A binder for the small ribosomal subunit protein bS6 of an unclassified Candidatus Pelagibacter faces a mixed chemical problem. The site, built largely from beta strands, sets oily and aromatic side chains beside charged ones and polar backbone groups. Burying the oily parts is favorable, but any polar group stripped of water needs a new partner.

The target sequence is: MKLYEHTIITKPNLTKSQLEEVHNSLKSLIEKNSGKIIKIEEWGMLNFSQPIKKTKKGFYSHLKIECPGENILELEKNESINSSILRFLTVKVKKHDLESNYFTLKNPQEGLTNKTKDNETK

The starting design, an 85-residue minibinder, is: GEARYETEDYTYVLKDGILYVYDENGNLLYEIDADEKGMDLSDDDELITAGIQRDPDDPDKLMLMLIVRKPDENIEMYQYEIPLN

The predicted pose of the binder on its target:
């Protein structure tokens, strides 16, 4: 088991249902072989400095993961054939710091993030 | 100030408009002047994540992807093509 942080950027015009389908597919791949998603953060729309596949922005989703490395290979293979995904990035990390503001958005809650109802990050 | 993001393979440090990339042993790999490369980065930005991978449009090149949170809470993504030579 290794620790990964996985970022995906999806097309800006996905419906809520399409986005959920993408996330569910990724969850299934990550959870194979006793893998697990420790935390999911949705940061909303991202602008790109240069277009990616004719698109200048997309939805950013950030996942903190614990899984075997083989799961990451399968995950990325699946993502590269998924037309709803513009870009992805996997970073191998030494630890997930779930108590700091590292990837936990404790900020002016409700201003820029729409992903959780935990609006008042402690 | 400076912003820092550490991974297994790299450590990224943003200081005074310069992005420094170190390998896992602490060796400096890249020193990138953000302003010169069109990355609107400042000392007040927070590095959320960063990585280096093959450029999807040019497999002979590497692409740095950098995602920051600005002081106004906006999230910006920058891509910078790293020269291989």
């Amino acid at each position: 088991m290794k620790l990964y942080e996985h970022t995906i950027i999806t097309k800006p015009n996905l419906t809520k249902s399409q986005l959920e389908e993408v996330h569910n597919s990724l969850k299934s791949l990550i959870e194979k072989n006793s893998g697990k998603i420790i935390k999911i953060e949705e940061w909303g729309m991202l602008n790109f400095s240069q277009p990616i596949k004719k698109t200048k922005k997309g939805f950013y989703s950030h996942l903190k993961i614990e899984c075997p490395g083989e799961n990451i290979l399968e995950l990325e293979k699946n993502e590269s054939i998924n037309s709803s995904i513009l870009r992805f990035l996997t970073v191998k990390v030494k630890k997930h710091d779930l108590e700091s503001n590292y990837f936990t958005l404790k900020n002016p809650q409700e201003g820029l993030t729409n992903k959780t109802k935990d609006n008042e990050t402690k | 100030g400076e912003a820092r993001y550490e991974t297994e393979d790299y450590t990224y440090v943003l200081k005074d408009g310069i992005l420094y990339v170190y390998d896992e042993n602490g060796n400096l790999l890249y020193e990138i002047d953000a302003d010169e490369k069109g990355m609107d980065l400042s000392d007040d930005d927070e590095l959320i994540t960063a990585g280096i991978q093959r450029d999807p449009d040019d497999p002979d090149k590497l692409m740095l992807m950098l995602i920051v949170r600005k002081p106004d809470e906006n999230i910006e993504m920058y891509q910078y093509e790293i020269p291989l030579n």

All structures and binding effects described here come from computation, and none has been measured in a laboratory. Each variant is made from the current lead, initially the starting design, and compared with it. Every replacement is in the binder.

What happens with I48K and D72Y? The prediction is essentially unchanged, so the starting design stays. In the binder's fifth strand, I48 lies against the target's W43 and F103. Lysine keeps the W43 contact, plausibly through its hydrocarbon stem, but loses F103. Loop position 72 has no lasting hold on the target as either aspartate or tyrosine.

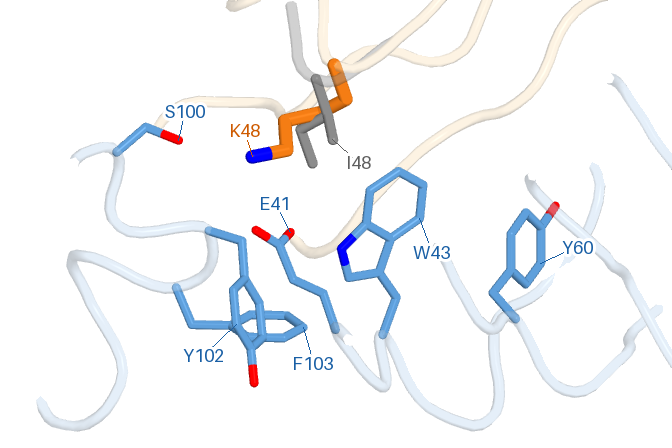
I48K near the target's W43, Y102 and F103, with the old side chain gray, the new one orange and target residues blue. Here and below, any dashes link polar atoms that lie close in one sampled model; some don't hold up in repeat predictions, and the text doesn't count them.

How do M77L and Q79E fare in the seventh strand? This variant comes out ahead in the prediction and becomes the current lead. Leucine keeps methionine's contact with the target's F48 and adds backbone hydrogen bonding with S49. Glutamate gives up glutamine's contact with the target's I52, but turns a hydrogen bond to R87 into a salt bridge, pairing opposite charges. The binder's E46 and I48 also reach the target's Y102. Either replacement could be responsible, and both carry forward.

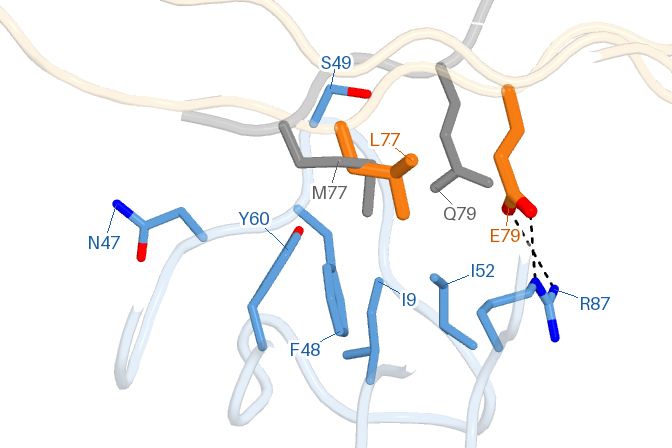
M77L and Q79E with the target's F48, S49, I52 and R87.

What about Y5S with E73L? The pair is inferior by the score. The ring of Y5, in the binder's first strand, rests on the target's V91, and the much smaller serine makes no consistent contact. Leucine at the previously unengaged loop position 73 only grazes the target's L105 and K106. The salt bridge from the binder's E6 to the target's K94 also disappears. Slight new contact probably cannot offset these losses.

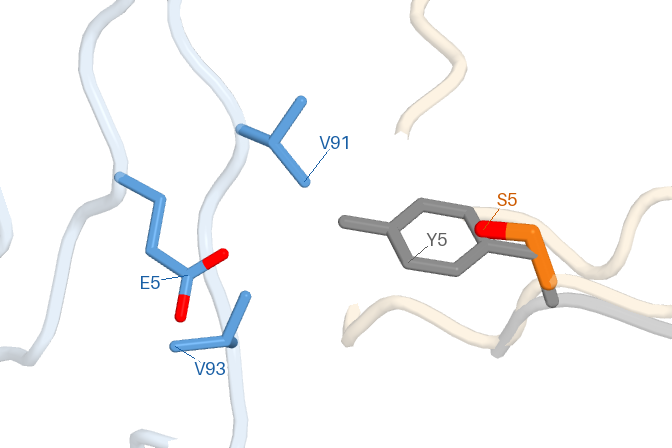
Y5S beside the target's E5, V91 and V93.

Where do E6N and E79F leave the design? They put it behind in the prediction. Each removes a charge pair: E6, in the first strand, with the target's K94, and E79 with its R87. Asparagine finds no partner, while phenylalanine lies against the target's I52 and R87 and makes a backbone hydrogen bond to Q50. The binder's D57 takes up a salt bridge with R87, apparently without making up the difference.

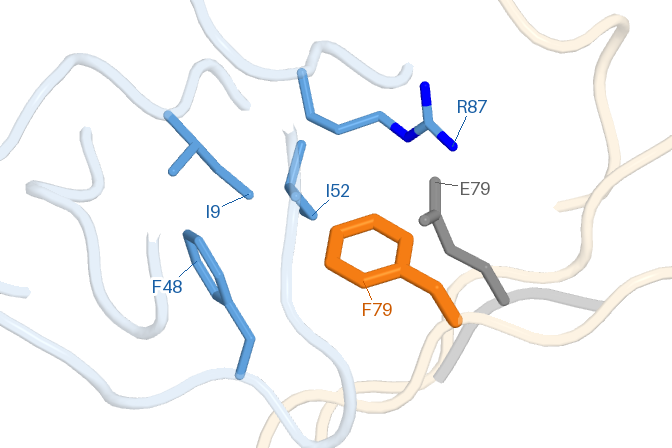
E79F among the target's I9, F48, I52 and R87.

Do E46A and I75M change the picture? By the score, the variant is level with the current lead, which stays. Alanine in the fifth strand gives up glutamate's hydrogen bond and contact with the target's Y102. In the seventh, methionine keeps isoleucine's contact with the target's L46 and exchanges F103 for W43, one aromatic neighbor for another. The binder's E6 loses its salt bridge here too, so that pairing seems dispensable.

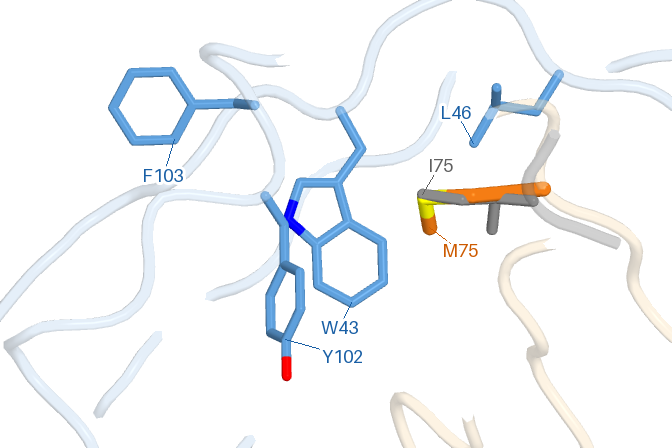
I75M with the target's W43, L46, Y102 and F103.

What is the effect of two loop replacements, E8Y and E73D? The result is a tie in the prediction, and neither is kept. E8 forms a backbone hydrogen bond with the target's K92 and touches K92, V93 and K94. Tyrosine retains all but the K94 contact, which makes sense, since a backbone bond needs no particular side chain. Aspartate at 73 merely brushes the target's F103.

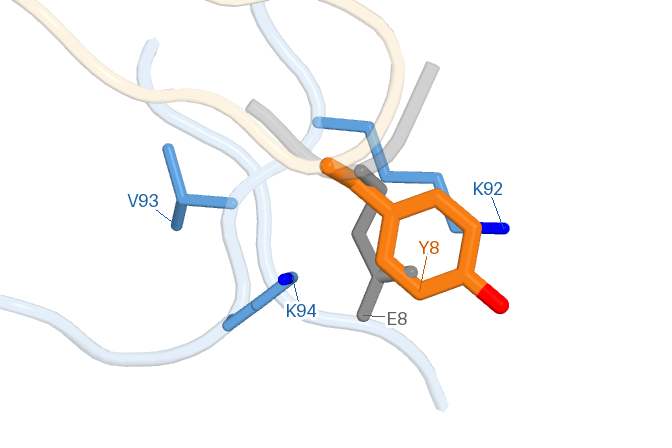
E8Y alongside the target's K92, V93 and K94.

How does the binder respond to N74G and I75G? It comes out far ahead in the prediction, and this variant becomes the current lead. Loop position 74 goes from no regular contact to skimming the target's F103. At 75, isoleucine's contacts with the target's L46 and F103 give way to a backbone hydrogen bond with N47. The binder's E76 now meets the target's N47 and F48, and its R69 reaches F103, although E46 leaves Y102.

Glycine has no side chain and allows unusual backbone angles, so a likely explanation is that the seventh strand can settle closer to the target's strand and pair with it. The glycines arrive together and both carry forward.

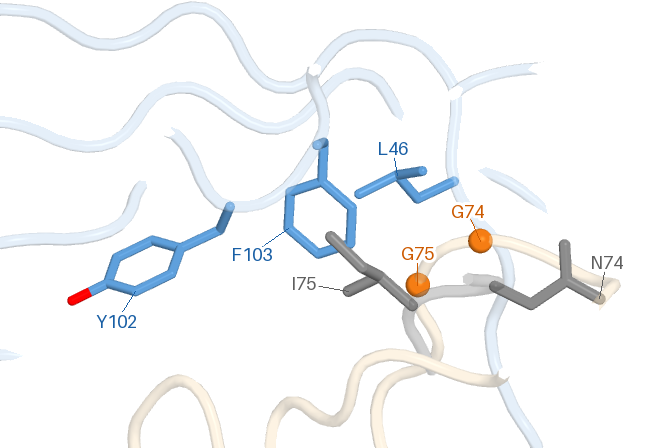
I75G and N74G near the target's L46, Y102 and F103.

What do Q53R and M65F bring? The variant is inferior by the score. Q53 in the fifth strand and M65 in the sixth both touch the target's L89. Arginine preserves glutamine's hydrogen bond to the backbone of the target's F88 but loses L89, while phenylalanine keeps L89 and loses R87. The binder's P56 also leaves F88. A rigid ring may fit less well than flexible methionine, and a positive charge may be unwelcome near R87.

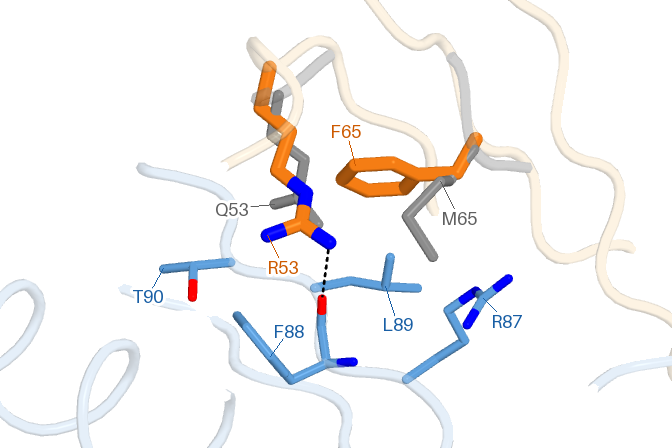
Q53R and M65F with the target's R87, F88, L89 and T90.

How does E8H combined with E79Y compare? It falls far behind in the prediction. Histidine holds the backbone bond to the target's K92 but drops K94, much as tyrosine did there without harm. That points suspicion toward position 79, where tyrosine still touches the target's R87 but cannot form a salt bridge. The binder's D57 again pairs with R87, while its Q53, I67 and E76 each lose a contact.

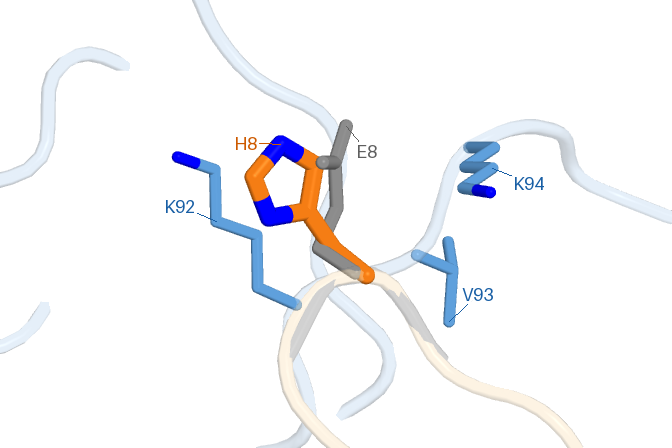
E8H next to the target's K92, V93 and K94.

What follows from I48P with M65F? This combination is far inferior by the score. Proline retains isoleucine's contacts with the target's W43, Y102 and F103, and phenylalanine again keeps L89 but loses R87. Contacts alone do not explain so large a drop. Proline lacks a backbone NH and restricts the chain's shape, so it may strain the binder's fifth strand.

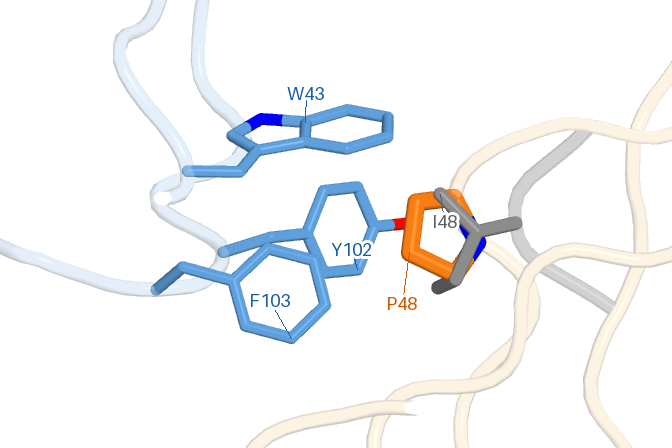
I48P against the target's W43, Y102 and F103.

And I48M with M65W? The variant comes out behind in the prediction. Both new residues keep their predecessors' partners on the target: W43, Y102 and F103 for position 48, and R87 and L89 for 65. The binder's I67, however, loses the target's T7. An aromatic ring at 65 has now accompanied repeated setbacks, suggesting that it fits poorly, though it is never tested alone.

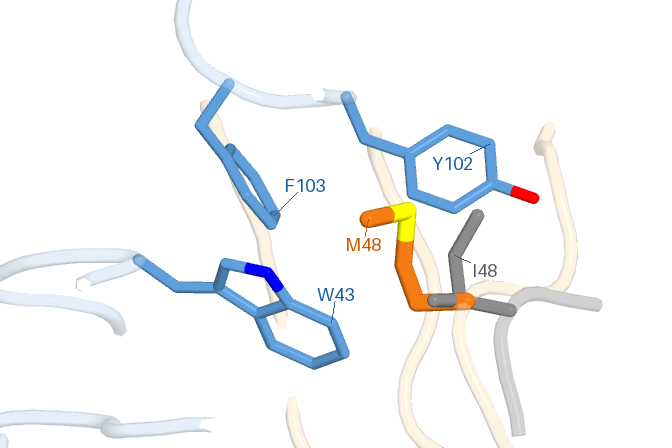
I48M beside the target's W43, Y102 and F103.

What does the pairing of I48L and E73D do? It scores about even with the current lead and is not adopted. Leucine, similar to isoleucine in size and oiliness, meets the same target rings of W43, Y102 and F103. Position 73 trades a faint contact with the target's N47 for a firmer one with F103. The binder's R69 loses its hydrogen bond to the Y102 backbone, while its E46 regains contact with that residue.

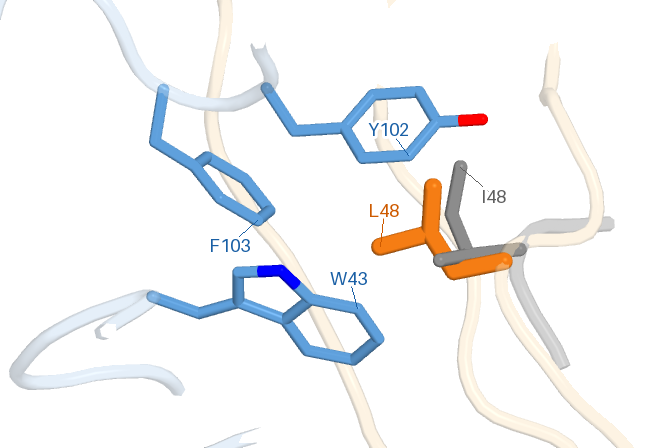
I48L with the target's W43, Y102 and F103.

How do I67S and G75M turn out? Together they land far behind in the prediction. I67, in the sixth strand, covers the target's T7, W43 and Y60. Small, polar serine keeps only Y60, though it adds a hydrogen bond there. Methionine at 75 touches the target's W43 and L46, but the backbone bond to N47 goes, as do the binder's E76 contacts with N47 and F48. Lost nonpolar cover and loosened strand pairing may both contribute.

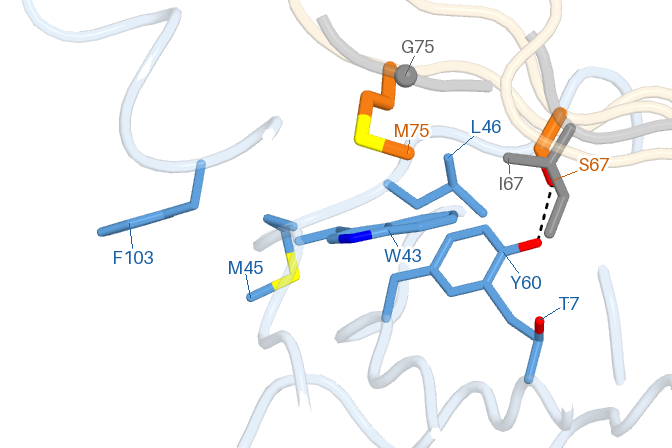
G75M and I67S among the target's T7, W43, L46, Y60 and F103.

What comes of E8I and Y78L? The variant is inferior by the score, and the binder sits differently on the target. Isoleucine keeps the backbone bond to the target's K92, but its other neighbors become Y4, G69, I72, L73 and T90. In the seventh strand, tyrosine's contact with the target's S49 dwindles to a glancing one with leucine. The binder's D9 gains a salt bridge to the target's K2, yet established contacts with V91, L89 and F88 vanish. The new patch seems a poor exchange.

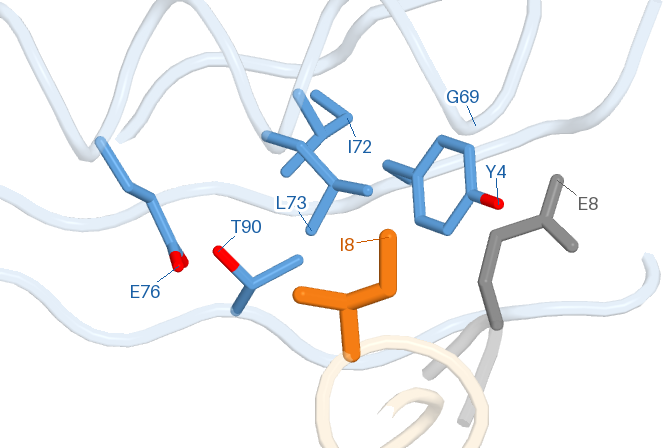
E8I near the target's Y4, G69, I72, L73 and T90, with the old binder overlaid on the new pose.

Where does E8R with L77G stand? It neither gains nor loses appreciably in the prediction, so the current lead remains. Arginine keeps glutamate's contacts with the target's K92, V93 and K94 despite the reversed charge. Glycine at 77 loses leucine's contacts with the target's F48 and Y60 and its bonds to S49, but retains backbone pairing with N47. The binder's E76 and Y78 make new interactions with N47 as G75 lets go, which may compensate.

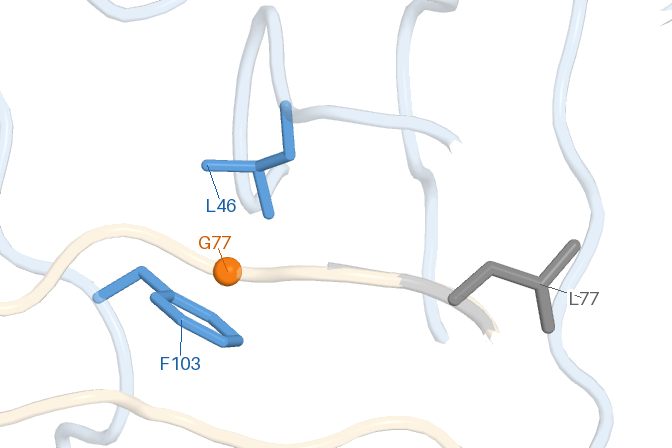
L77G with the target's L46 and F103, the old binder superimposed on the new pose.

What is the outcome of E8N and E79D? The design comes out behind in the prediction. Asparagine keeps the backbone bond to the target's K92 and loses K94. Aspartate still forms the salt bridge with the target's R87 but, being a carbon shorter than glutamate, no longer lies against that residue. This hints that reach matters at 79 as well as charge, although asparagine could share the blame.

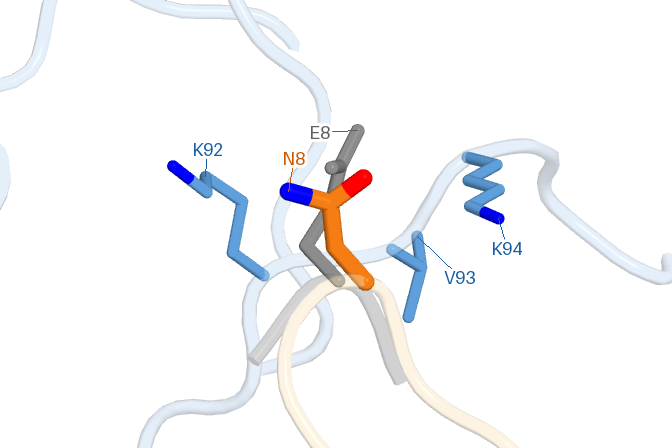
E8N by the target's K92, V93 and K94.

How does G75M behave alongside L77V? The pair is far inferior by the score. Methionine touches the target's W43, L46 and F103, but again forfeits the backbone bond to N47. Valine keeps contact with the target's Y60 and a hydrogen bond to S49, yet loses F48 and the backbone-to-backbone pairing with N47 and S49. Methionine was about as good as isoleucine at 75 earlier, which fits the inference that either side chain obstructs the close pairing glycine allows.

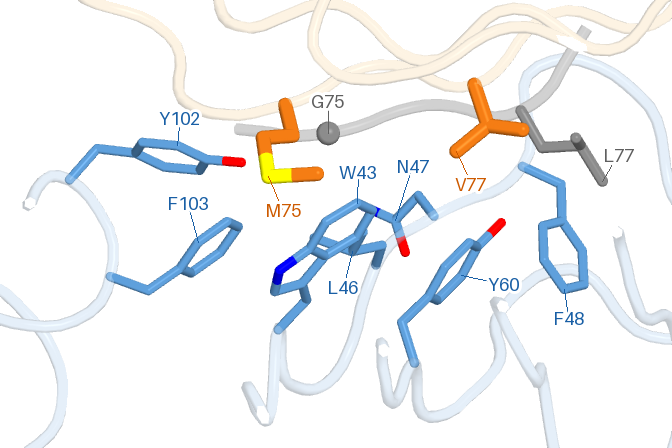
L77V and G75M amid the target's W43, L46, N47, F48 and Y60.

What do V68A and E76L produce? This variant ends up behind in the prediction. In the sixth strand, valine's marginal contact with the target's F103 disappears with alanine. Leucine at 76 keeps glutamate's neighbors, the target's N47, F48 and S49, while the binder's P56 and I67 lose the target's F88 and T7. The cause is unclear from the contacts, though an oily side chain may suit the polar N47 and S49 less well.

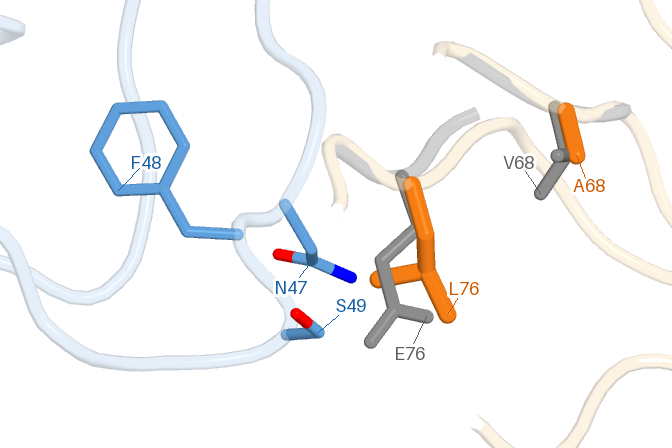
E76L alongside the target's N47, F48 and S49.

The best design overall carries M77L, Q79E, N74G and I75G. It is far superior to the start by the score, and its interface is predicted with confidence.

Its sequence is: GEARYETEDYTYVLKDGILYVYDENGNLLYEIDADEKGMDLSDDDELITAGIQRDPDDPDKLMLMLIVRKPDEGGELYEYEIPLN

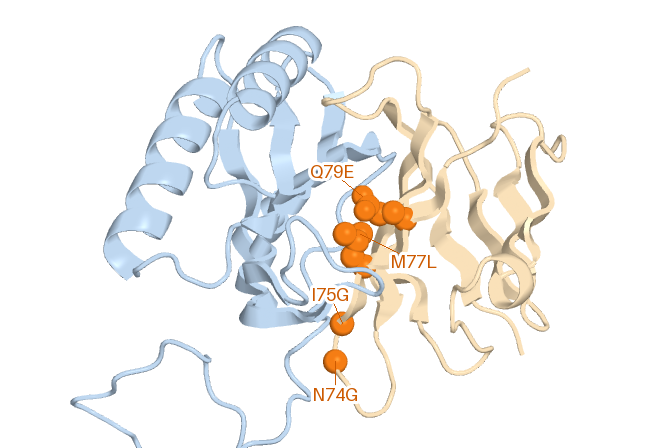
The final complex, with the target pale blue, the binder pale orange and side chains that differ from the start as orange spheres.

Above all, the predictions favor a binder whose seventh strand pairs its backbone with the target's N47 and S49. They favor glycines at binder positions 74 and 75, and leucine at 77 against the target's F48 and Y60, though glycine at 77 is tolerated in one combination. Along that strand, E76 and Y78 are worth retaining, and position 79 appears to need glutamate's charge and length to engage the target's R87.

The modelled interface also rests on nonpolar cover: isoleucine or leucine at binder position 48 against the target's W43, Y102 and F103, I67 over T7, W43 and Y60, and flexible M65 beside R87 and L89. The binder's Q53 and R69 supply hydrogen bonds to the target's backbone, its Y5 rests on V91, and position 8 pairs with K92 while accepting glutamate, tyrosine or arginine.

Since the replacements come in pairs, individual blame remains an inference. Still, the predictions argue against bulk at binder position 75, rings at 65 or 79, proline at 48, and shrinking position 5 or 67 to serine.